The target was ribonuclease P protein component 1 from Candidatus Micrarchaeota, possibly a single domain of it. Ribonuclease P trims the 5′ ends of precursor transfer RNAs.

Target sequence: MLHELIGLYAKVIDCKDGSQIGIEGRVINETKNLLYLRHDSKTRKVVKKISKFRFSHDGDSFVVDGVEINFRPYERTEKALKFYKRRKLNK

The site centred on target residues Lys11 to Gly22, a stretch of strand, loop and short helix, and included loop residue Asp40 and strand residues Lys52, Arg54 and Val63. The binder was a 113-residue nanobody, numbered sequentially rather than by an antibody scheme.

Starting nanobody: QVQLVESGGGLVQPGRSLRLSCAASGYDISGDAVAWYRQAPGKQRELVASISSGGGTGYADSVKGRFTISRDNGKNTVYLQMNSLKPEDTAVYYCNVYEPDYWGQGTQVTVSS

Predicted starting complex, target first:
């Protein structure tokens, strides 16, 4: 389930910081602690570990608690390799 | 079946207050974020206020200091206290549970002399 997040559409469906709830957009960048969501030519930073997200792609969606993705992108990829085949993010 | 029912709207004079309620049935909203949106005729629906499952709140700049969102999980209900109402607050107000994306039918608020 933990695939490349860049390119997915995301929505903050819950967050300890209520002002971040409802932020949505395409994931264009990611750090250990943050997702960068682009919507209407604006980029918003969202704190992963205090948020819950709905990610969607081509009509499919899934919900992830942000604490479960609170690591660097390459750390996620390495952990997925212990498990299964890796998929590249292509833009 | 899941329903969100907004109530408490009405016609009021500028400067007055209203309290909106969003009562949920068929689904326990205590674990979810809930928001109030509003839509005036001919305009896009806009976020007004949000409350997290843990009680953290957020507000649109246009309503900060005037509106207060709250929740009573024991009653499965979310509230919007609207003080110092202005004509520009006139809209249909909707409540929304973000996941799974449930919407109410809306309640009309009209602020007019």
């Amino acid at each position: 389930m933990l695939h490349e997040l860049i390119g997915l559409y995301a929505k903050v469906i819950d967050c300890k910081d209520g002002s971040q709830i409802g932020i949505e957009g395409r994931v264009i960048n990611e750090t250990k602690n943050l997702l960068y969501l682009r919507h209407d030519s604006k980029t918003r930073k969202v704190v992963k570990k205090i948020s819950k997200f709905r990610f969607s792609h081509d009509g499919d969606s899934f919900v992830v608690d942000g604490v479960e993705i609170n690591f660097r992108p390459y750390e996620r990829t390495e952990k997925a390799l212990k498990f299964y085949k890796r998929r590249k993010l292509n833009k | 079946q899941v329903q969100l029912v907004e109530s408490g709207g009405g016609l009021v004079q500028p400067g007055r207050s209203l309290r909106l309620s969003c009562a949920a049935s068929g689904y326990d909203i205590s674990g979810d974020a809930v928001a109030w949106y509003r839509q005036a005729p001919g305009k896009q629906r806009e976020l007004v206020a949000s409350i997290s499952s843990g009680g953290g709140t957020g507000y649109a700049d246009s309503v900060k200091g005037r509106f207060t969102i709250s929740r009573d999980n024991g009653k499965n209900t979310v509230y919007l206290q609207m003080n110092s109402l202005k004509p520009e607050d006139t809209a249909v107000y909707y409540c929304n549970v973000y996941e799974p994306d449930y919407w109410g039918q809306g309640t009309q608020v009209t602020v007019s002399s």

All structures and changes in binding came from a predictive model, not from experiments. The starting nanobody, which the model could not place reliably on the target, was the first baseline, meaning the best design so far.

## Mutant 1: position 99

Aspartate in place of Glu99, in the nanobody's CDR3 loop, ranked lower than the baseline. The change kept the charge but shortened its reach. Neither design had a dependable pose, so contacts could not explain the result.

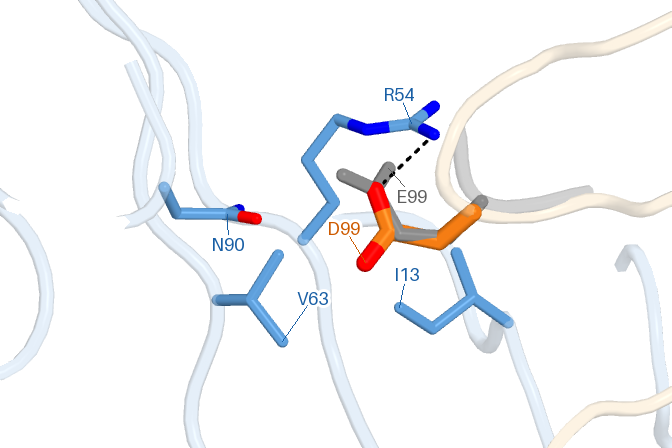
Aspartate (orange) in place of Glu99 (gray), with target residues including Ile13, Arg54 and Val63 in blue. In every panel, a dashed line is a polar contact in that particular model; the text counts only contacts that most of the models share.

## Mutant 2: positions 31 and 58

Asparagine in place of Gly31 in CDR1 and leucine in place of Gly58 in CDR2 made a poorer predicted binder. Replacing glycines restricts a backbone, but with the pose still uncertain, the cause remained unknown. The starting design stayed the baseline.

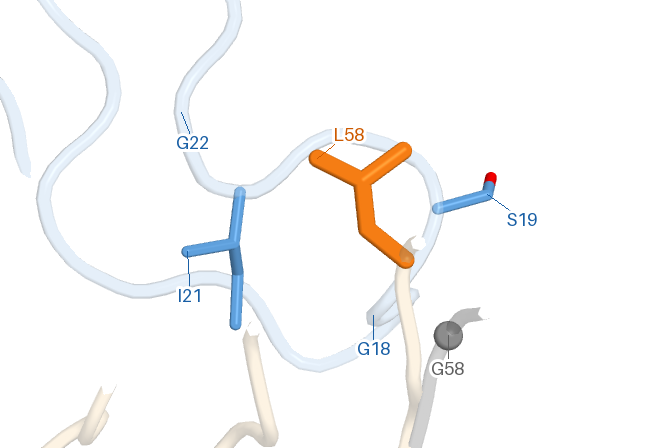
Leucine in place of Gly58, with target Gly18, Ser19 and Ile21.

## Mutant 3: positions 51 and 101

With threonine in place of Ile51 in CDR2 and proline in place of Asp101 in CDR3, the nanobody ranked higher and became the baseline. A credible pose emerged, although Thr51 only grazed target Ile21 and Pro101 only brushed target Arg54. The benefit may have come through loop shape, which proline constrains, but neither change was tested alone.

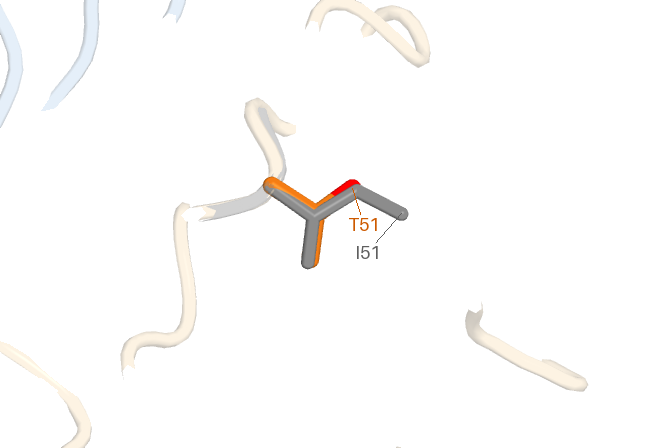
Threonine in place of Ile51, with the old binder laid onto the new pose and no target residue near enough to draw.

## Mutant 4: position 98

Leucine in place of Tyr98 in CDR3 gave a far better predicted binder and was carried forward. Tyrosine had lain against target Lys11, Ile13, Ile21 and Gly22. Leucine kept the contacts with the isoleucines and the backbone hydrogen bond to target Arg54, while the backbone of binder Pro100 gained a bond to that arginine. The smaller aliphatic side chain probably fitted this hydrophobic patch better, letting the loop settle.

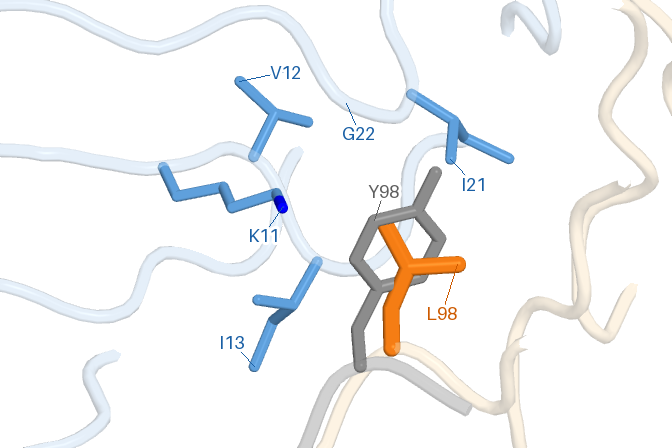
Leucine in place of Tyr98, with target Lys11, Ile13, Ile21 and Gly22.

## Mutant 5: position 33

Histidine in place of Ala33 in CDR1 was expected to hurt greatly and was dropped. Alanine had nestled against target Asp14 and Ile21, whereas the mutant could not be placed reliably. A space suited to a methyl group may have been too tight for a ring.

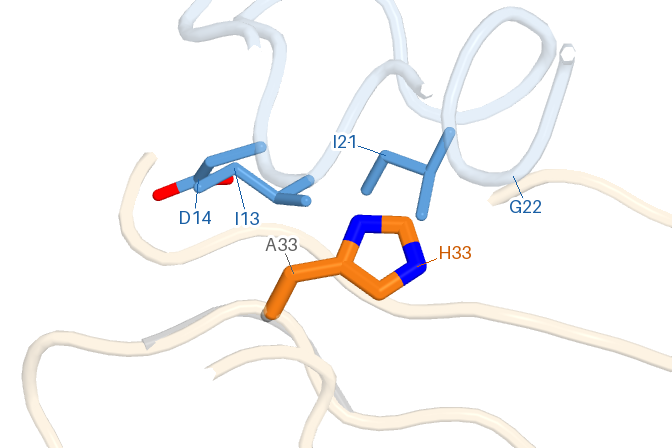
Histidine in place of Ala33, overlaid on the baseline pose, with target Ile13, Asp14 and Ile21.

## Mutant 6: positions 33 and 58

Isoleucine in place of Ala33, together with serine in place of Gly58, ranked far lower. Ala33 had rested on target Asp14 and Ile21, and Gly58 had skimmed target Gly18 and Ser19; now the pose was uncertain. Crowding at position 33 would fit the histidine result, though serine may have contributed.

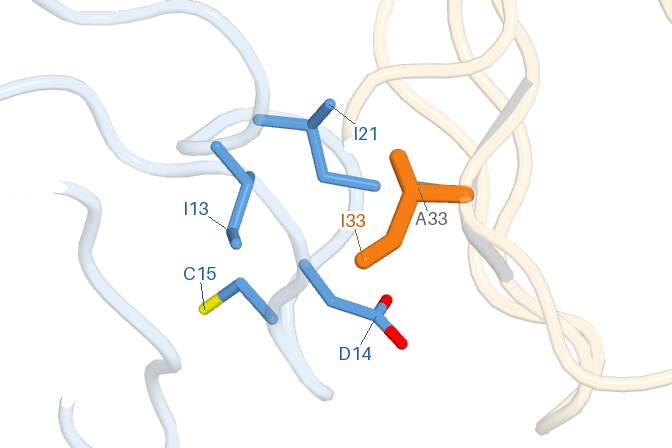
Isoleucine in place of Ala33, overlaid on the baseline pose, with target Asp14, Cys15 and Ile21.

## Mutant 7: positions 51 and 58

Asparagine in place of both Thr51 and Gly58 left the nanobody much less likely to bind, by the model. Thr51 had only lightly touched target Ile21, as had Gly58 the target's short helix, yet no convincing pose remained. Such faint contacts did little to explain so large a loss.

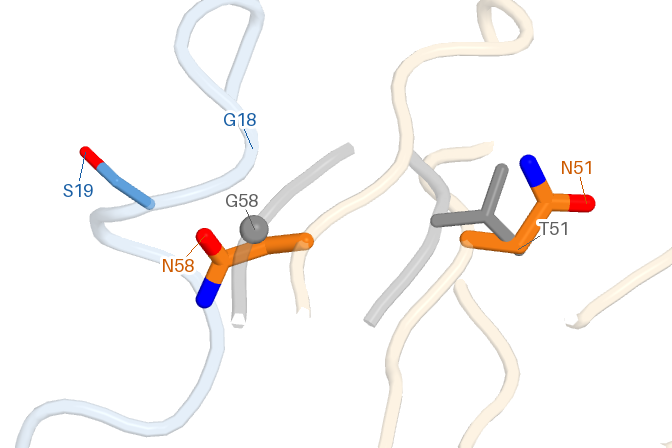
Asparagine in place of both Thr51 and Gly58, with target Gly18 and Ser19.

## Mutant 8: positions 51 and 53

Arginine in place of Thr51 and leucine in place of Ser53, both in CDR2, produced a far poorer predicted binder. Arginine grazed target Ile21 just as threonine had. Ser53 had hydrogen-bonded to target Asp14 through both backbone and side chain, and leucine kept only the backbone bond. Taking a hydroxyl away from a carboxylate was a plausible cost, though it could not be separated from the arginine's effect.

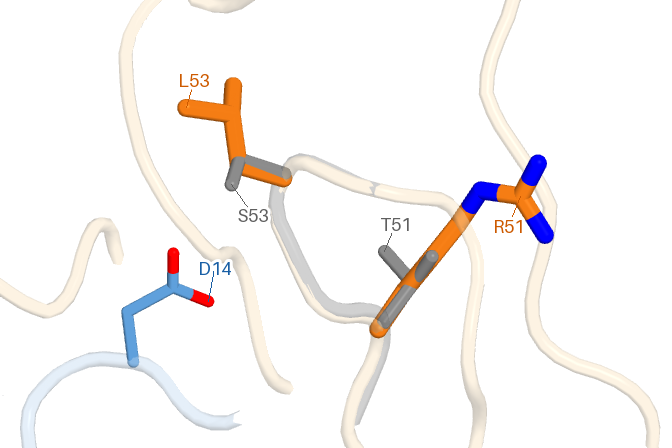
Arginine in place of Thr51 and leucine in place of Ser53, with target Asp14.

## Mutant 9: position 52

The mutant with isoleucine in place of Ser52 in CDR2 ranked far below the baseline. Serine had made glancing contact with target Asp14, Cys15 and Ile21, and with isoleucine the placement became unreliable. A bulky, branched group may have disturbed the neighbouring hydrogen bonds.

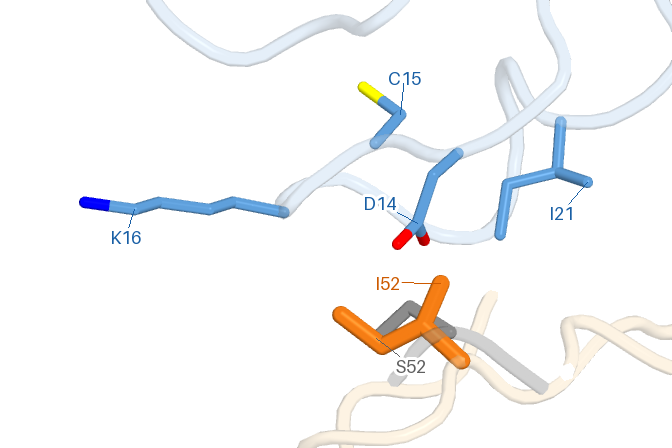
Isoleucine in place of Ser52, with target Asp14, Cys15, Lys16 and Ile21.

## Mutant 10: position 58

Leucine in place of Gly58, this time alone, was expected to hurt severely. Glycine's light touch on target Gly18 and Ser19 gave way to an uncertain pose. This suggested that the position needed glycine's small size or backbone freedom, consistent with the paired mutants carrying leucine, serine or asparagine there.

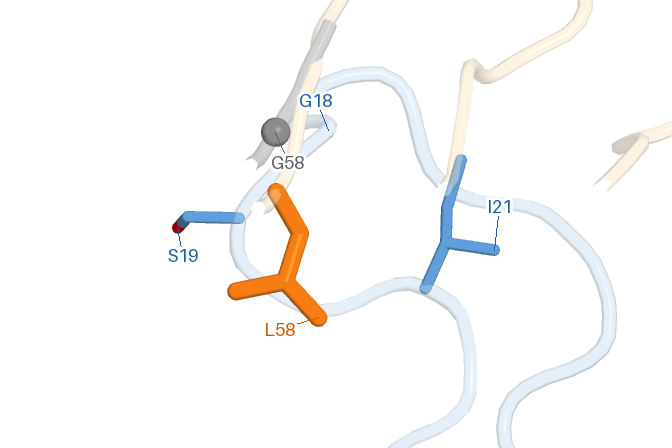
Leucine in place of Gly58, with target Gly18, Ser19 and Ile21.

## Mutant 11: positions 50 and 51

Glutamine in place of Ser50 and tryptophan in place of Thr51 made binding far less likely, by the model. Ser50 had hydrogen-bonded to the backbone of target Gly18 and pressed against target Ile21, which Thr51 just reached. The mutant had no trustworthy pose, perhaps because one or both larger side chains held CDR2 away from the target.

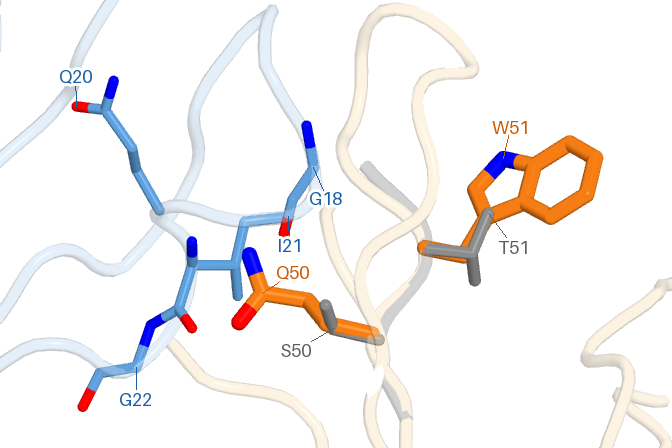
Glutamine in place of Ser50 and tryptophan in place of Thr51, overlaid on the baseline pose, with target Gly18, Gln20 and Ile21.

## Mutant 12: positions 32 and 56

Tyrosine in place of Asp32 in CDR1 and serine in place of Gly56 in CDR2 yielded a better predicted binder, which replaced mutant 4 as the baseline. Where glycine had merely brushed target Lys16 and Gly18, serine hydrogen-bonded to their backbones. Tyr32 made no steady contact, but the change removed a negative charge near target Asp14. Binder Glu99 also switched its salt bridge from target Arg54 to Lys52. Any of these effects could have contributed.

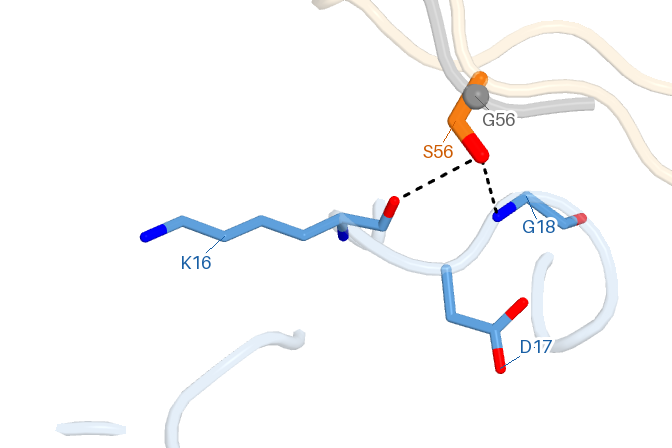
Serine in place of Gly56, with target Lys16, Asp17 and Gly18.

## Mutant 13: positions 57 and 100

Histidine in place of Thr57 in CDR2, with glutamate in place of Pro100 in CDR3, ranked lower. Like threonine, histidine scarcely reached target Gly18 and Ser19. Position 100 lost its backbone hydrogen bond to target Arg54, and binder Glu99 formed one instead, suggesting that the loop shifted without proline's rigidity. Neither change was isolated.

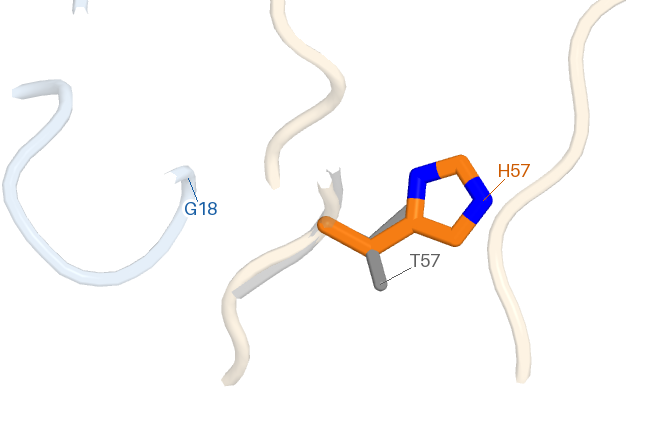
Histidine in place of Thr57, with target Gly18.

## Mutant 14: positions 56 and 98

Methionine in place of Ser56 and valine in place of Leu98 gave a much poorer predicted binder, with no reliable pose. Methionine lacked the hydroxyl that had bonded to the backbones of target Lys16 and Gly18, and valine may have been too short to cover target Ile13 and Ile21. Either could have accounted for the drop.

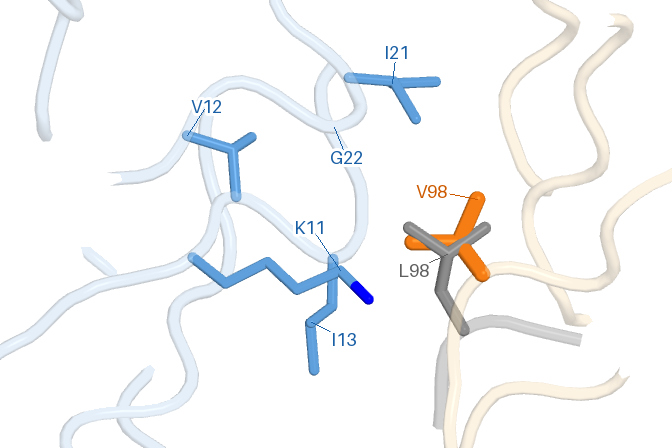
Valine in place of Leu98, with target Lys11, Ile13 and Ile21.

## Mutant 15: position 99

Aspartate in place of Glu99, now tried on the mutant 12 baseline, was expected to hurt. Glutamate had lain against target Ile13 and Val63 and formed a salt bridge with target Lys52. Aspartate kept only the Ile13 contact, and binder Pro100 lost its backbone bond to target Arg54. The charge evidently needed the longer side chain to reach its partner.

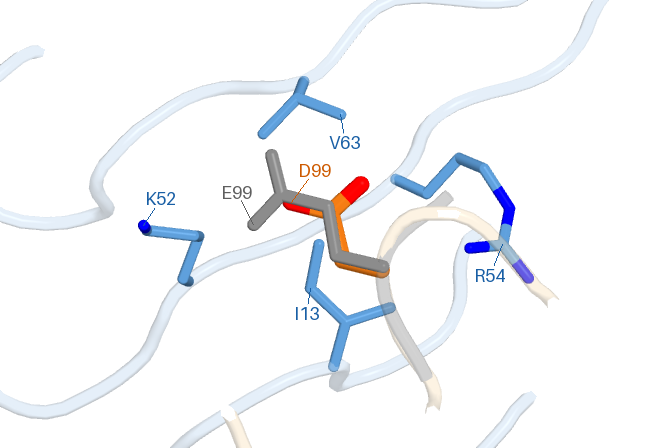
Aspartate in place of Glu99, with target Ile13, Lys52, Arg54 and Val63.

## Mutant 16: positions 33 and 99

With arginine in place of Ala33 and serine in place of Glu99, the nanobody ranked far lower, and its pose became uncertain. Arginine could in principle have paired with target Asp14, but was probably too large for alanine's space. Serine also lacked the charge and length that had engaged target Lys52, so the blame could not be assigned to one change.

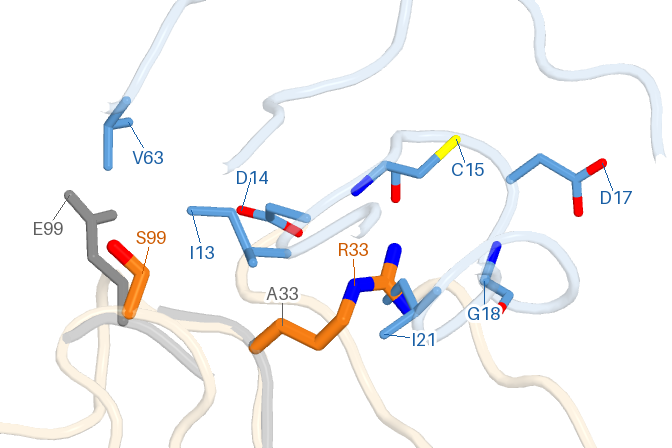
Arginine in place of Ala33 and serine in place of Glu99, overlaid on the baseline pose, with target Ile13, Asp14, Ile21 and Val63.

## The resulting design

Mutant 12 was the best overall, a far better predicted binder than the start, with a confidently modelled interface. It carried Tyr32, Thr51, Ser56, Leu98 and Pro101.

Final nanobody: QVQLVESGGGLVQPGRSLRLSCAASGYDISGYAVAWYRQAPGKQRELVASTSSGGSTGYADSVKGRFTISRDNGKNTVYLQMNSLKPEDTAVYYCNVLEPPYWGQGTQVTVSS

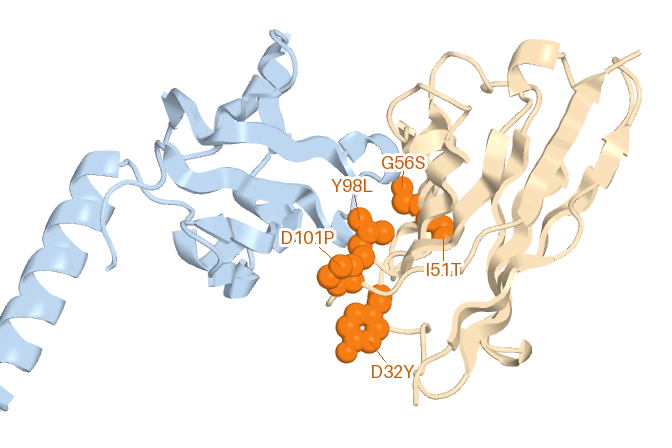
The final complex, with the target pale blue, the binder pale orange and side chains that differ from the start as orange spheres.

In CDR3, the predictions favored a medium aliphatic side chain, Leu98, over target Ile13 and Ile21, and a long acidic one, Glu99, reaching target Lys52. The backbones of Leu98 and Pro100 held target Arg54, while framework Tyr37, never varied, hydrogen-bonded to target Lys11.

Elsewhere they favored small residues: binder Ala33 against target Asp14 and Ile21, and serines at positions 50, 53 and 56 offering hydroxyls to target Asp14 and the backbone of Lys16 and Gly18. They argued against shortening Glu99 or adding bulk at binder positions 33, 52 and 58. On the weaker evidence of paired changes, they also disfavored replacing Pro100 or exchanging those hydrogen-bonding serines for larger side chains.